# Recognizing a helix, loop and strand surface on a putative dehydratase

Small side chains give a binder little to enclose, while charged ones are costly to strip of water. The site in this study had both: an alanine-rich helix end and loop, flanked by strands and a second helix bearing acids and bases. It belonged to a putative pterin-4-alpha-carbinolamine dehydratase from Actinomycetota, and the binder was an antibody Fv.

Target sequence: MSTLDDDAVASALAGLAWEREGNELVKTVKLKDFAQAMRFVNAVAEAAEAANHHPDISISWNTVRLQLSTHSAGGITQKDLDLARRIDGLG

Starting Fv: VH: QVQLLESGGKLVKPGGSLRLSCAASGFSFEFHRMIWIRQAPGKGLEWISYISTKGASTIYADSLMGRFTISRDNAKNSLYLQMNSLRTEDTAVYYCARRDVGGNEQGSSTPAFDHWGQGTLVTVSS VL: DIVMTQSPLSLPVTPGEPASISCRSSQSLLNSNGNNYLEWYLQKPGQSPQLLIYLASNRASGVPDRFSGSGSGTDFTLKISRVEAEDAGVYYCMQYLQGPLTFGGGTKVEIK

Computed backbone of the complex, before any changes:
Amino acid sequence: MSTLDDDAVASALAGLAWEREGNELVKTVKLKDFAQAMRFVNAVAEAAEAANHHPDISISWNTVRLQLSTHSAGGITQKDLDLARRIDGLG
Amino acid sequence: QVQLLESGGKLVKPGGSLRLSCAASGFSFEFHRMIWIRQAPGKGLEWISYISTKGASTIYADSLMGRFTISRDNAKNSLYLQMNSLRTEDTAVYYCARRDVGGNEQGSSTPAFDHWGQGTLVTVSS
Amino acid sequence: DIVMTQSPLSLPVTPGEPASISCRSSQSLLNSNGNNYLEWYLQKPGQSPQLLIYLASNRASGVPDRFSGSGSGTDFTLKISRVEAEDAGVYYCMQYLQGPLTFGGGTKVEIK
């Protein structure tokens, strides 16, 4: 298992709603209200379980922050990008 | 009201340098990714550069050959393009555009460049 | 780089008639999430470009429903069901699946 080149990550991120912060991919979403934030989080949870790869999830009222990294690799792998793309397709 | 206003375009000799600015207002600039796009007279659109919301990631078109630098100052709601070693083929109108971050009543939206500035003309002529 | 090819280069249209613009990419814009990462823009004479369609088929806010986008993979179409005078200008497609972001060469729509 290997981390991706910085250039490969940058190229993939051009079309994604995620940004790189250090060794993580980060997405922040503001929903209409708490109920909509929780529906989004549950959809993310379903995608994460299916991928067997899980983001850190933080919820503050209507705002959800997602962080993806492959800790065992010490950085960003294709698993992170694949899940990030799947999460961008929700909604 | 969302506004993007480019400035700094002028006549410059080949080999010269120029810094363009894009002033943003009417939205939370720090949550938007930004791009520069140019259009040579009578020609199509050419993407130049992209910068992430915090400025940590930048991407450049290969055609620039490392001559341009994109930057931003979120405290001043401003986007910049430093252009060095200018060539006649760099003559164009330069636009800044913002990228929607998503996250409204419709849920997370896919990034789109939904607002563009009016452009600033850079002429490189000997 | 993903090359974007538009046709036709110029499209004269009588007001009230339909128009169709083609955009083809050198590789698939379809992501495993089911989305096609293609946008359409209109640049009216003397103006900056404005977003019409995102993700190949979704109309941007405020865009009239006479505009529709379709297609998947490498072949995409923008249709205008009934062209109006204010639709004159140059239409561009753009891929944003991956960097560098690339535009088609443009299609000039002229009202006869």
């Amino acid at each position: 298992m290997s981390t991706l080149d910085d250039d490969a990550v940058a190229s993939a991120l051009a079309g994604l709603a995620w940004e790189r912060e250090g060794n993580e991919l980060v997405k922040t979403v503001k929903l209409k209200d708490f109920a909509q934030a929780m529906r989004f989080v549950n959809a993310v949870a379903e995608a994460a379980e299916a991928a067997n790869h899980h983001p850190d999830i933080s919820i503050s009222w209507n705002t959800v922050r997602l962080q993806l990294s492959t800790h065992s690799a010490g950085g960003i792998t294709q698993k992170d990008l694949d899940l990030a793309r799947r999460i961008d397709g929700l909604g | 009201q969302v506004q993007l206003l480019e400035s700094g375009g002028k006549l410059v000799k080949p080999g010269g340098s120029l810094r363009l600015s894009c002033a943003a207002s009417g939205f939370s600039f720090e949550f938007h990714r930004m791009i520069w796009i140019r259009q040579a007279p009578g020609k199509g659109l050419e993407w130049i550069s992209y910068i992430s919301t915090k400025g940590a990631s930048t991407i450049y078109a290969d055609s620039l050959m490392g001559r341009f630098t994109i930057s931003r100052d979120n405290a001043k709601n401003s986007l910049y393009l430093q252009m060095n070693s200018l060539r006649t083929e760099d003559t164009a109108v330069y636009y800044c555009a913002r990228r929607d971050v998503g996250g409204n009543e419709q849920g997370s939206s896919t990034p789109a460049f939904d607002h563009w500035g009016q452009g600033t003309l850079v002429t490189v002529s000997s | 780089d993903i090359v974007m090819t538009q046709s036709p280069l110029s499209l004269p249209v009588t007001p009230g008639e339909p128009a169709s613009i083609s955009c083809r990419s050198s590789q698939s814009l379809l992501n495993s999430n089911g989305n096609n990462y293609l946008e359409w823009y209109l640049q009216k004479p003397g103006q900056s470009p404005q977003l019409l369609i995102y993700l190949a088929s979704n109309r941007a806010s405020g865009v009239p429903d006479r505009f529709s986008g379709s297609g998947s993979g490498t072949d995409f179409t923008l249709k205008i069901s009934r062209v109006e005078a204010e639709d004159a200008g140059v239409y561009y497609c753009m891929q944003y699946l991956q960097g560098p972001l690339t535009f088609g060469g443009g299609t000039k729509v002229e009202i006869k």

Nothing was tested at the bench, so all structures and effects on binding are a model's predictions. Antibody residues carry the prefix H: (heavy chain) or L: (light chain), target residues carry none, and numbering is sequential along each chain. Each round made one edit to the parent sequence, the best design up to that point.

## Round 1: H:Ser52 to Lys

Changing H:Ser52 to Lys in CDR-H2 made the modelled interaction much weaker. The serine had only grazed Glu19, and with lysine the complex could not be placed reliably. A nearby acid might seem to invite a cation, but there may have been no room for so long a side chain.

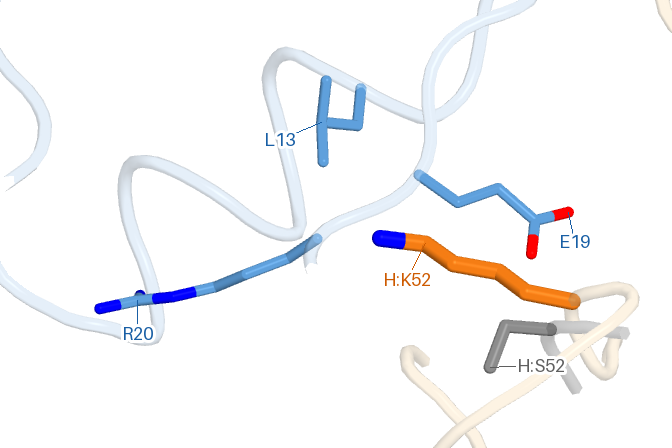
H:Ser52 to Lys beside Leu13, Glu19 and Arg20, with the old side chain gray, the new one orange and target residues blue. In every panel, a dashed line is a polar contact in that particular model; the discussion ignores those that don't recur across predictions.

## Round 2: L:Tyr96 to Ile

The edit of L:Tyr96 to Ile in CDR-L3 was far superior by the score and entered the parent sequence. Tyrosine had brushed Ala14 and Gly15, whereas isoleucine formed a main-chain hydrogen bond with Gly15. H:Arg33 also gained a bond to the Ala14 backbone, although H:Pro111 left Ala17. Removing the ring probably let the two backbones approach more closely.

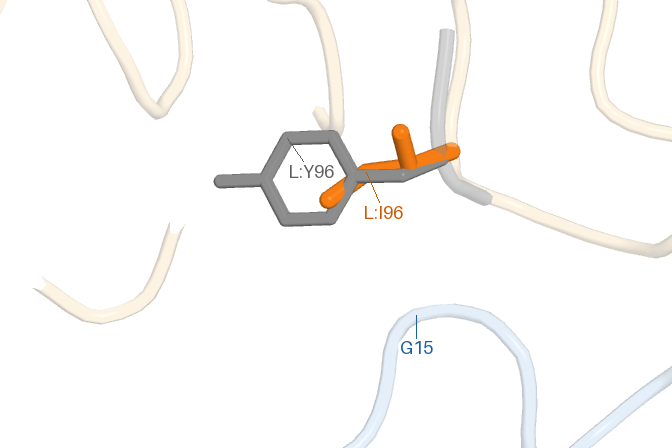
L:Tyr96 to Ile beside Gly15.

## Round 3: L:Gly99 to Pro

With L:Gly99 changed to Pro, also in CDR-L3, the modelled interaction weakened. Proline rested against Ser11 and Ala14 but gave up both hydrogen bonds that glycine's backbone had made with Ser11. The L:Ile96 bond to Gly15 and the H:Ile59 contact with Ala10 also disappeared. Proline has no amide hydrogen to donate, and its packing apparently could not compensate.

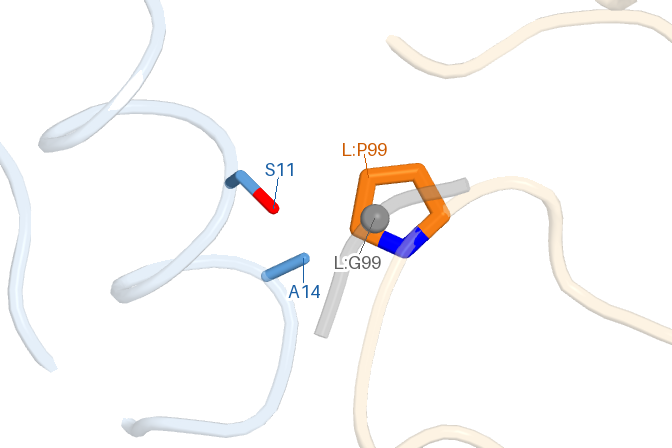
L:Gly99 to Pro beside Ser11 and Ala14.

## Round 4: H:Pro111 to Leu

Replacing H:Pro111 with Leu in CDR-H3 gave a design inferior by the score. Leucine reached Leu16 and Ala17, where the parent's proline had no lasting contact. H:Arg33, however, lost its bond to the Ala14 backbone while settling against Glu19, suggesting that added bulk had disturbed a more valuable polar contact.

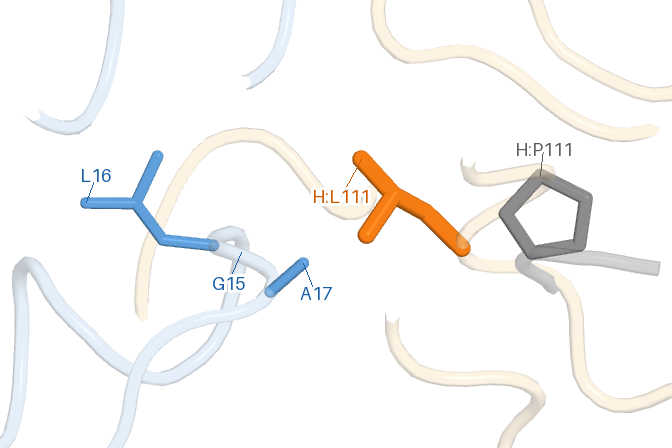
H:Pro111 to Leu beside Gly15, Leu16 and Ala17.

## Round 5: H:Tyr50 to Phe

The modelled interaction also grew weaker when H:Tyr50 in CDR-H2 became Phe. Both rings lay against Ala14, but the bonds from H:Arg99 and L:Ile96 to the Gly15 backbone were lost. The hydroxyl may have helped to organize this polar neighborhood, although it had no evident bond to the target.

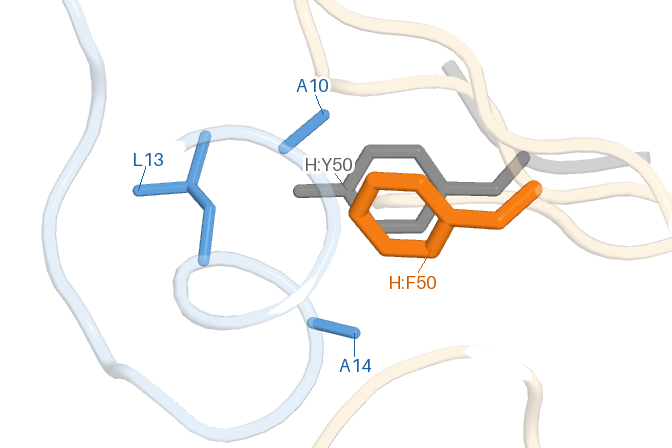
H:Tyr50 to Phe beside Ala10, Leu13 and Ala14.

## Round 6: L:Leu30 to Val

Shortening L:Leu30 to Val in CDR-L1 strengthened the modelled interaction, and the edit was kept. Neither residue touched the target consistently, so the contacts offered no explanation.

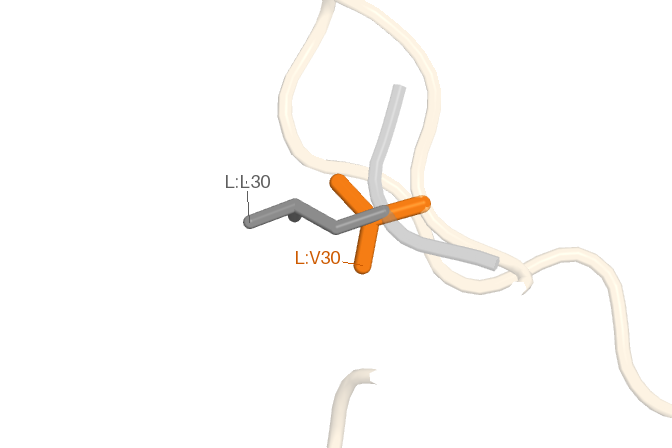
L:Leu30 to Val, with no target residue near enough to be drawn.

## Round 7: H:Ser57 to Asn

Exchanging H:Ser57 for Asn in CDR-H2 left the modelled interaction essentially unchanged, and the parent sequence kept serine. Both small polar residues merely skimmed Arg20, as might be expected at a tolerant rim position.

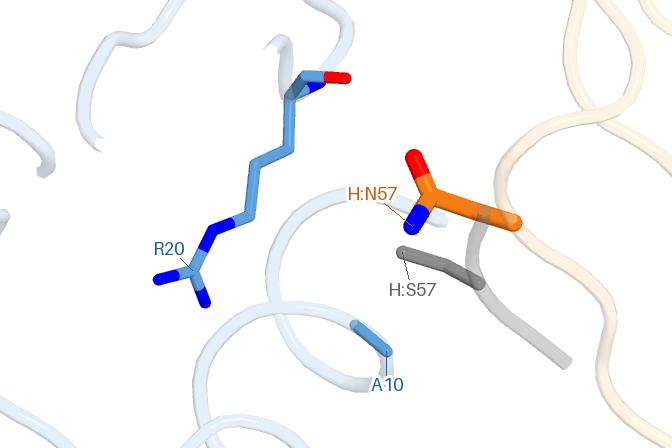
H:Ser57 to Asn beside Ala10 and Arg20.

## Round 8: H:Tyr50 to Ser

The edit of H:Tyr50 to Ser proved superior by the score and was carried forward. The ring's contact with Ala14 vanished, as did that of H:Ile59 with Ala10, while H:Arg99 came to lie against Gly15. The vacated space may have let the arginine settle. Since phenylalanine had fared worse than tyrosine, a hydroxyl seemed more useful here than a ring, though serine itself made no steady target contact.

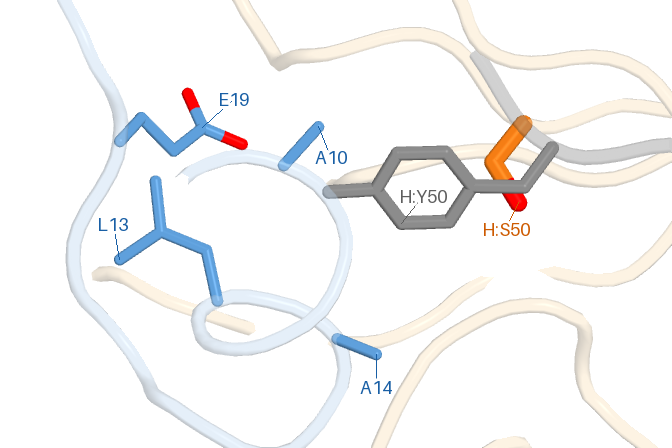
H:Tyr50 to Ser beside Ala10, Leu13, Ala14 and Glu19.

## Round 9: H:Gly102 to Asp

Turning H:Gly102 into Asp in CDR-H3 left the modelled interaction far weaker. Glycine had made a main-chain hydrogen bond with Lys30. Aspartate found no stable partner, not even that lysine, and neighboring H:Val101 slipped off Ala17. The loop probably needed a conformation or a close approach that glycine allowed.

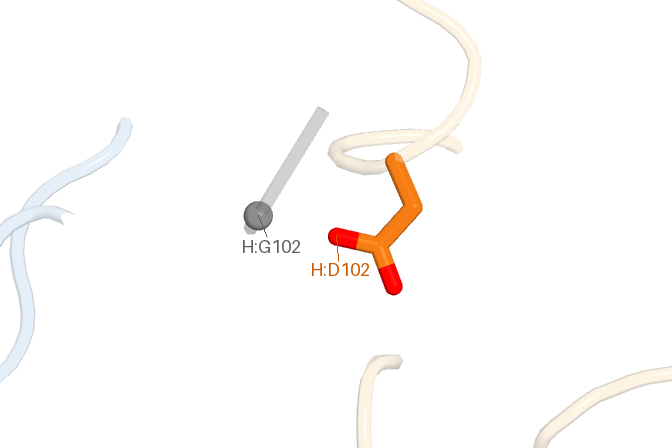
H:Gly102 to Asp, with the old binder overlaid on the new pose and no target residue near enough to be drawn.

## Round 10: L:Gly99 to Phe

When L:Gly99 became Phe, the modelled interaction got stronger, and this design became the parent sequence. Phenylalanine packed against Ser11 and Ala14, and L:Gln98 joined it at Ser11, although H:Arg99 no longer leaned on Gly15. Unlike proline, it kept one of the two backbone hydrogen bonds to Ser11. That combination of helix coverage and a retained bond plausibly explained the gain.

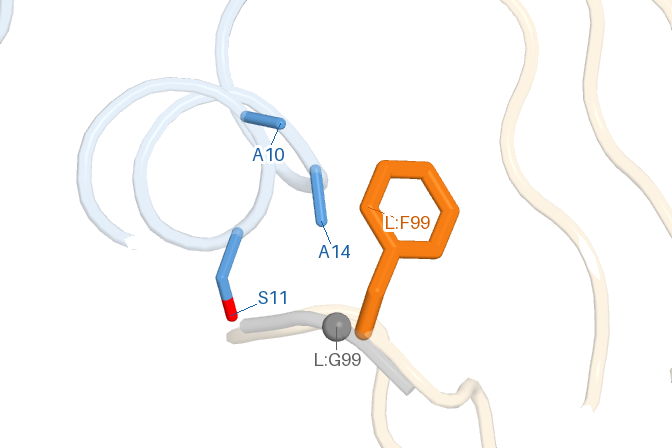
L:Gly99 to Phe beside Ala10, Ser11 and Ala14.

## Round 11: L:Asn33 to Lys

Changing L:Asn33 to Lys in CDR-L1 was far inferior by the score. Asparagine had bonded to the Arg85 backbone and nestled against Arg85 and Gly89, both of which lysine scarcely reached. L:Ile96 also stopped packing against Gly15, and a new bond from L:Asn31 to Arg85 did not make up the loss. A short, neutral amide apparently suited this helix end better than a long cation beside an arginine.

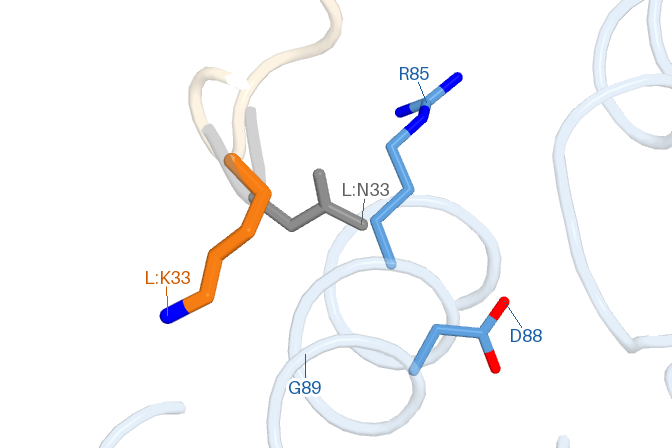
L:Asn33 to Lys beside Arg85, Asp88 and Gly89.

## Round 12: L:Ile96 to Phe

The edit of L:Ile96 to Phe sharply weakened the modelled interaction. Phenylalanine kept both the bond and the packing with Gly15, but H:Gly102 lost its bond to Lys30, and L:Asn33 no longer rested on Arg85 and Gly89. Together with the earlier tyrosine, this suggested that a ring here shifted the fit of the whole Fv.

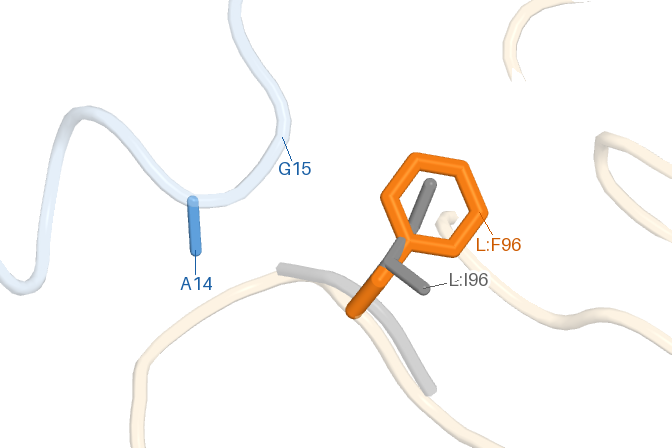
L:Ile96 to Phe beside Ala14 and Gly15.

## Round 13: H:Val101 to Pro

Substituting Pro for H:Val101 in CDR-H3 produced a weaker modelled interaction. Valine's packing against Ala17 dwindled to a graze, H:Gly102 lost its Lys30 bond, and H:Ser52 drew away from Glu19. New contacts from H:Arg99 to Gly15 and Leu16, and from H:Arg33 to Glu19, did not suffice. Proline's constrained backbone probably redirected the loop.

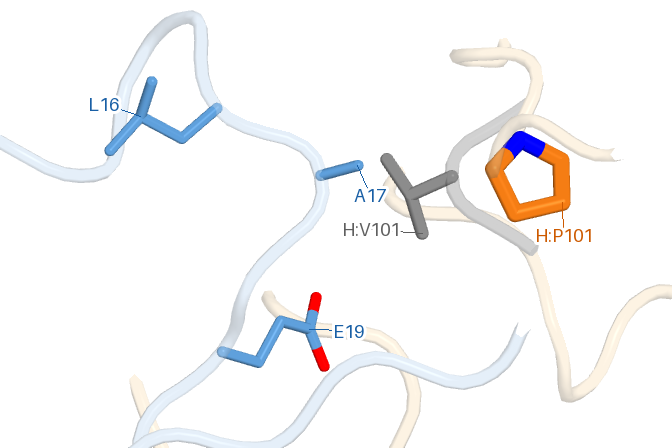
H:Val101 to Pro beside Leu16, Ala17 and Glu19.

## Round 14: L:Asn31 to Ala

Trimming L:Asn31 to Ala in CDR-L1 was inferior by the score. Alanine still touched Arg85, and L:Phe99 gained a main-chain bond with Ser11, but the H:Ser52 contact with Glu19 and the H:Gly102 bond to Lys30 were lost. The local contacts did not explain these distant changes.

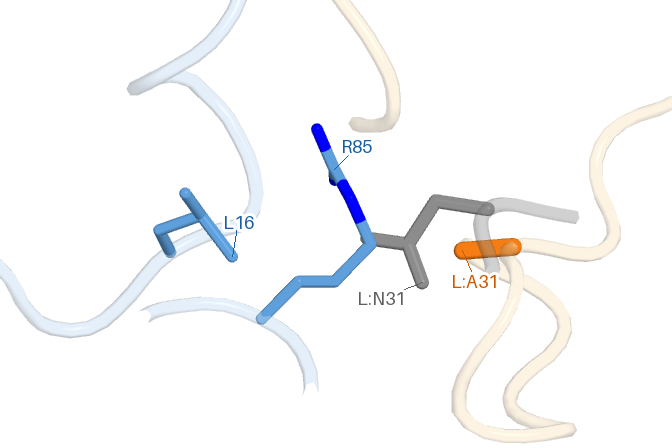
L:Asn31 to Ala beside Leu16 and Arg85.

## Round 15: H:Arg33 to Ala

With H:Arg33 in CDR-H1 cut back to Ala, the modelled interaction became much weaker. Arginine had hydrogen-bonded to the backbones of Leu13, Ala14, Leu16 and Trp18 and formed a salt bridge with Glu19. Alanine retained only a glancing contact with Glu19, while H:Gly102 lost its Lys30 bond and L:Asn33 its packing. A guanidinium group can donate to several carbonyls at once, which probably made this residue a central anchor.

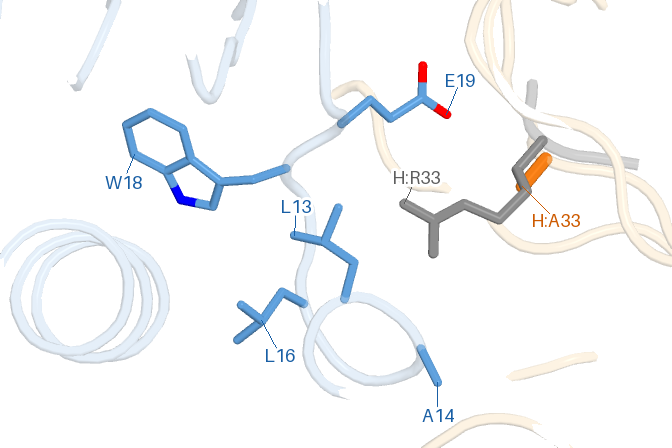
H:Arg33 to Ala beside Leu13, Ala14, Leu16, Trp18 and Glu19.

## The final design

The best design came from round 10 and combined L:Tyr96 to Ile, L:Leu30 to Val, H:Tyr50 to Ser and L:Gly99 to Phe. It was far superior to the start by the score, and its interface was predicted with confidence.

Final Fv: VH: QVQLLESGGKLVKPGGSLRLSCAASGFSFEFHRMIWIRQAPGKGLEWISSISTKGASTIYADSLMGRFTISRDNAKNSLYLQMNSLRTEDTAVYYCARRDVGGNEQGSSTPAFDHWGQGTLVTVSS VL: DIVMTQSPLSLPVTPGEPASISCRSSQSLVNSNGNNYLEWYLQKPGQSPQLLIYLASNRASGVPDRFSGSGSGTDFTLKISRVEAEDAGVYYCMQILQFPLTFGGGTKVEIK

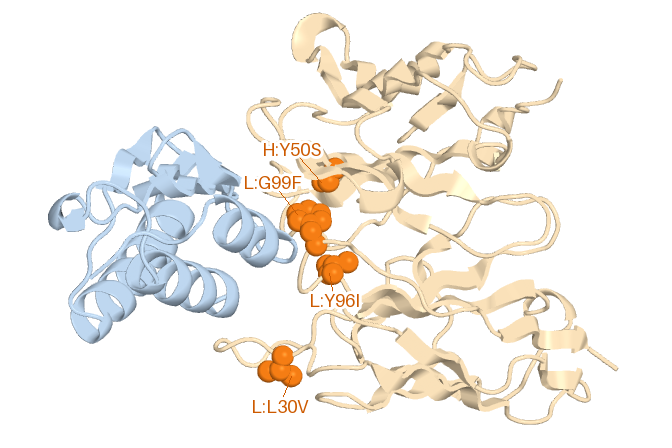
The final complex, with the target pale blue, the binder pale orange and side chains that differ from the start as orange spheres.

## What the target asked of a binder

The predictions favored recognition of exposed target backbone. H:Arg33 held the turn from Leu13 to Trp18 and paired with Glu19, while H:Arg99 and the branched, nonaromatic L:Ile96 bonded to Gly15. On either side, H:Gly102 met the Lys30 backbone and the short amide of L:Asn33 met that of Arg85. H:Thr53 and H:Lys54, never edited, engaged Glu19 and Glu21.

Nonpolar packing was favored where it coexisted with these bonds, as with L:Phe99 over Ser11 and Ala14 and H:Val101 against Ala17. Small hydroxyl-bearing residues suited H:50 and H:52, valine suited L:30, and asparagine suited L:31.

The predictions disfavored rings at L:96, phenylalanine at H:50, proline at L:99 or H:101, and leucine at H:111. They also disfavored adding charge at H:52, H:102 or L:33, even with an opposite charge nearby on the target.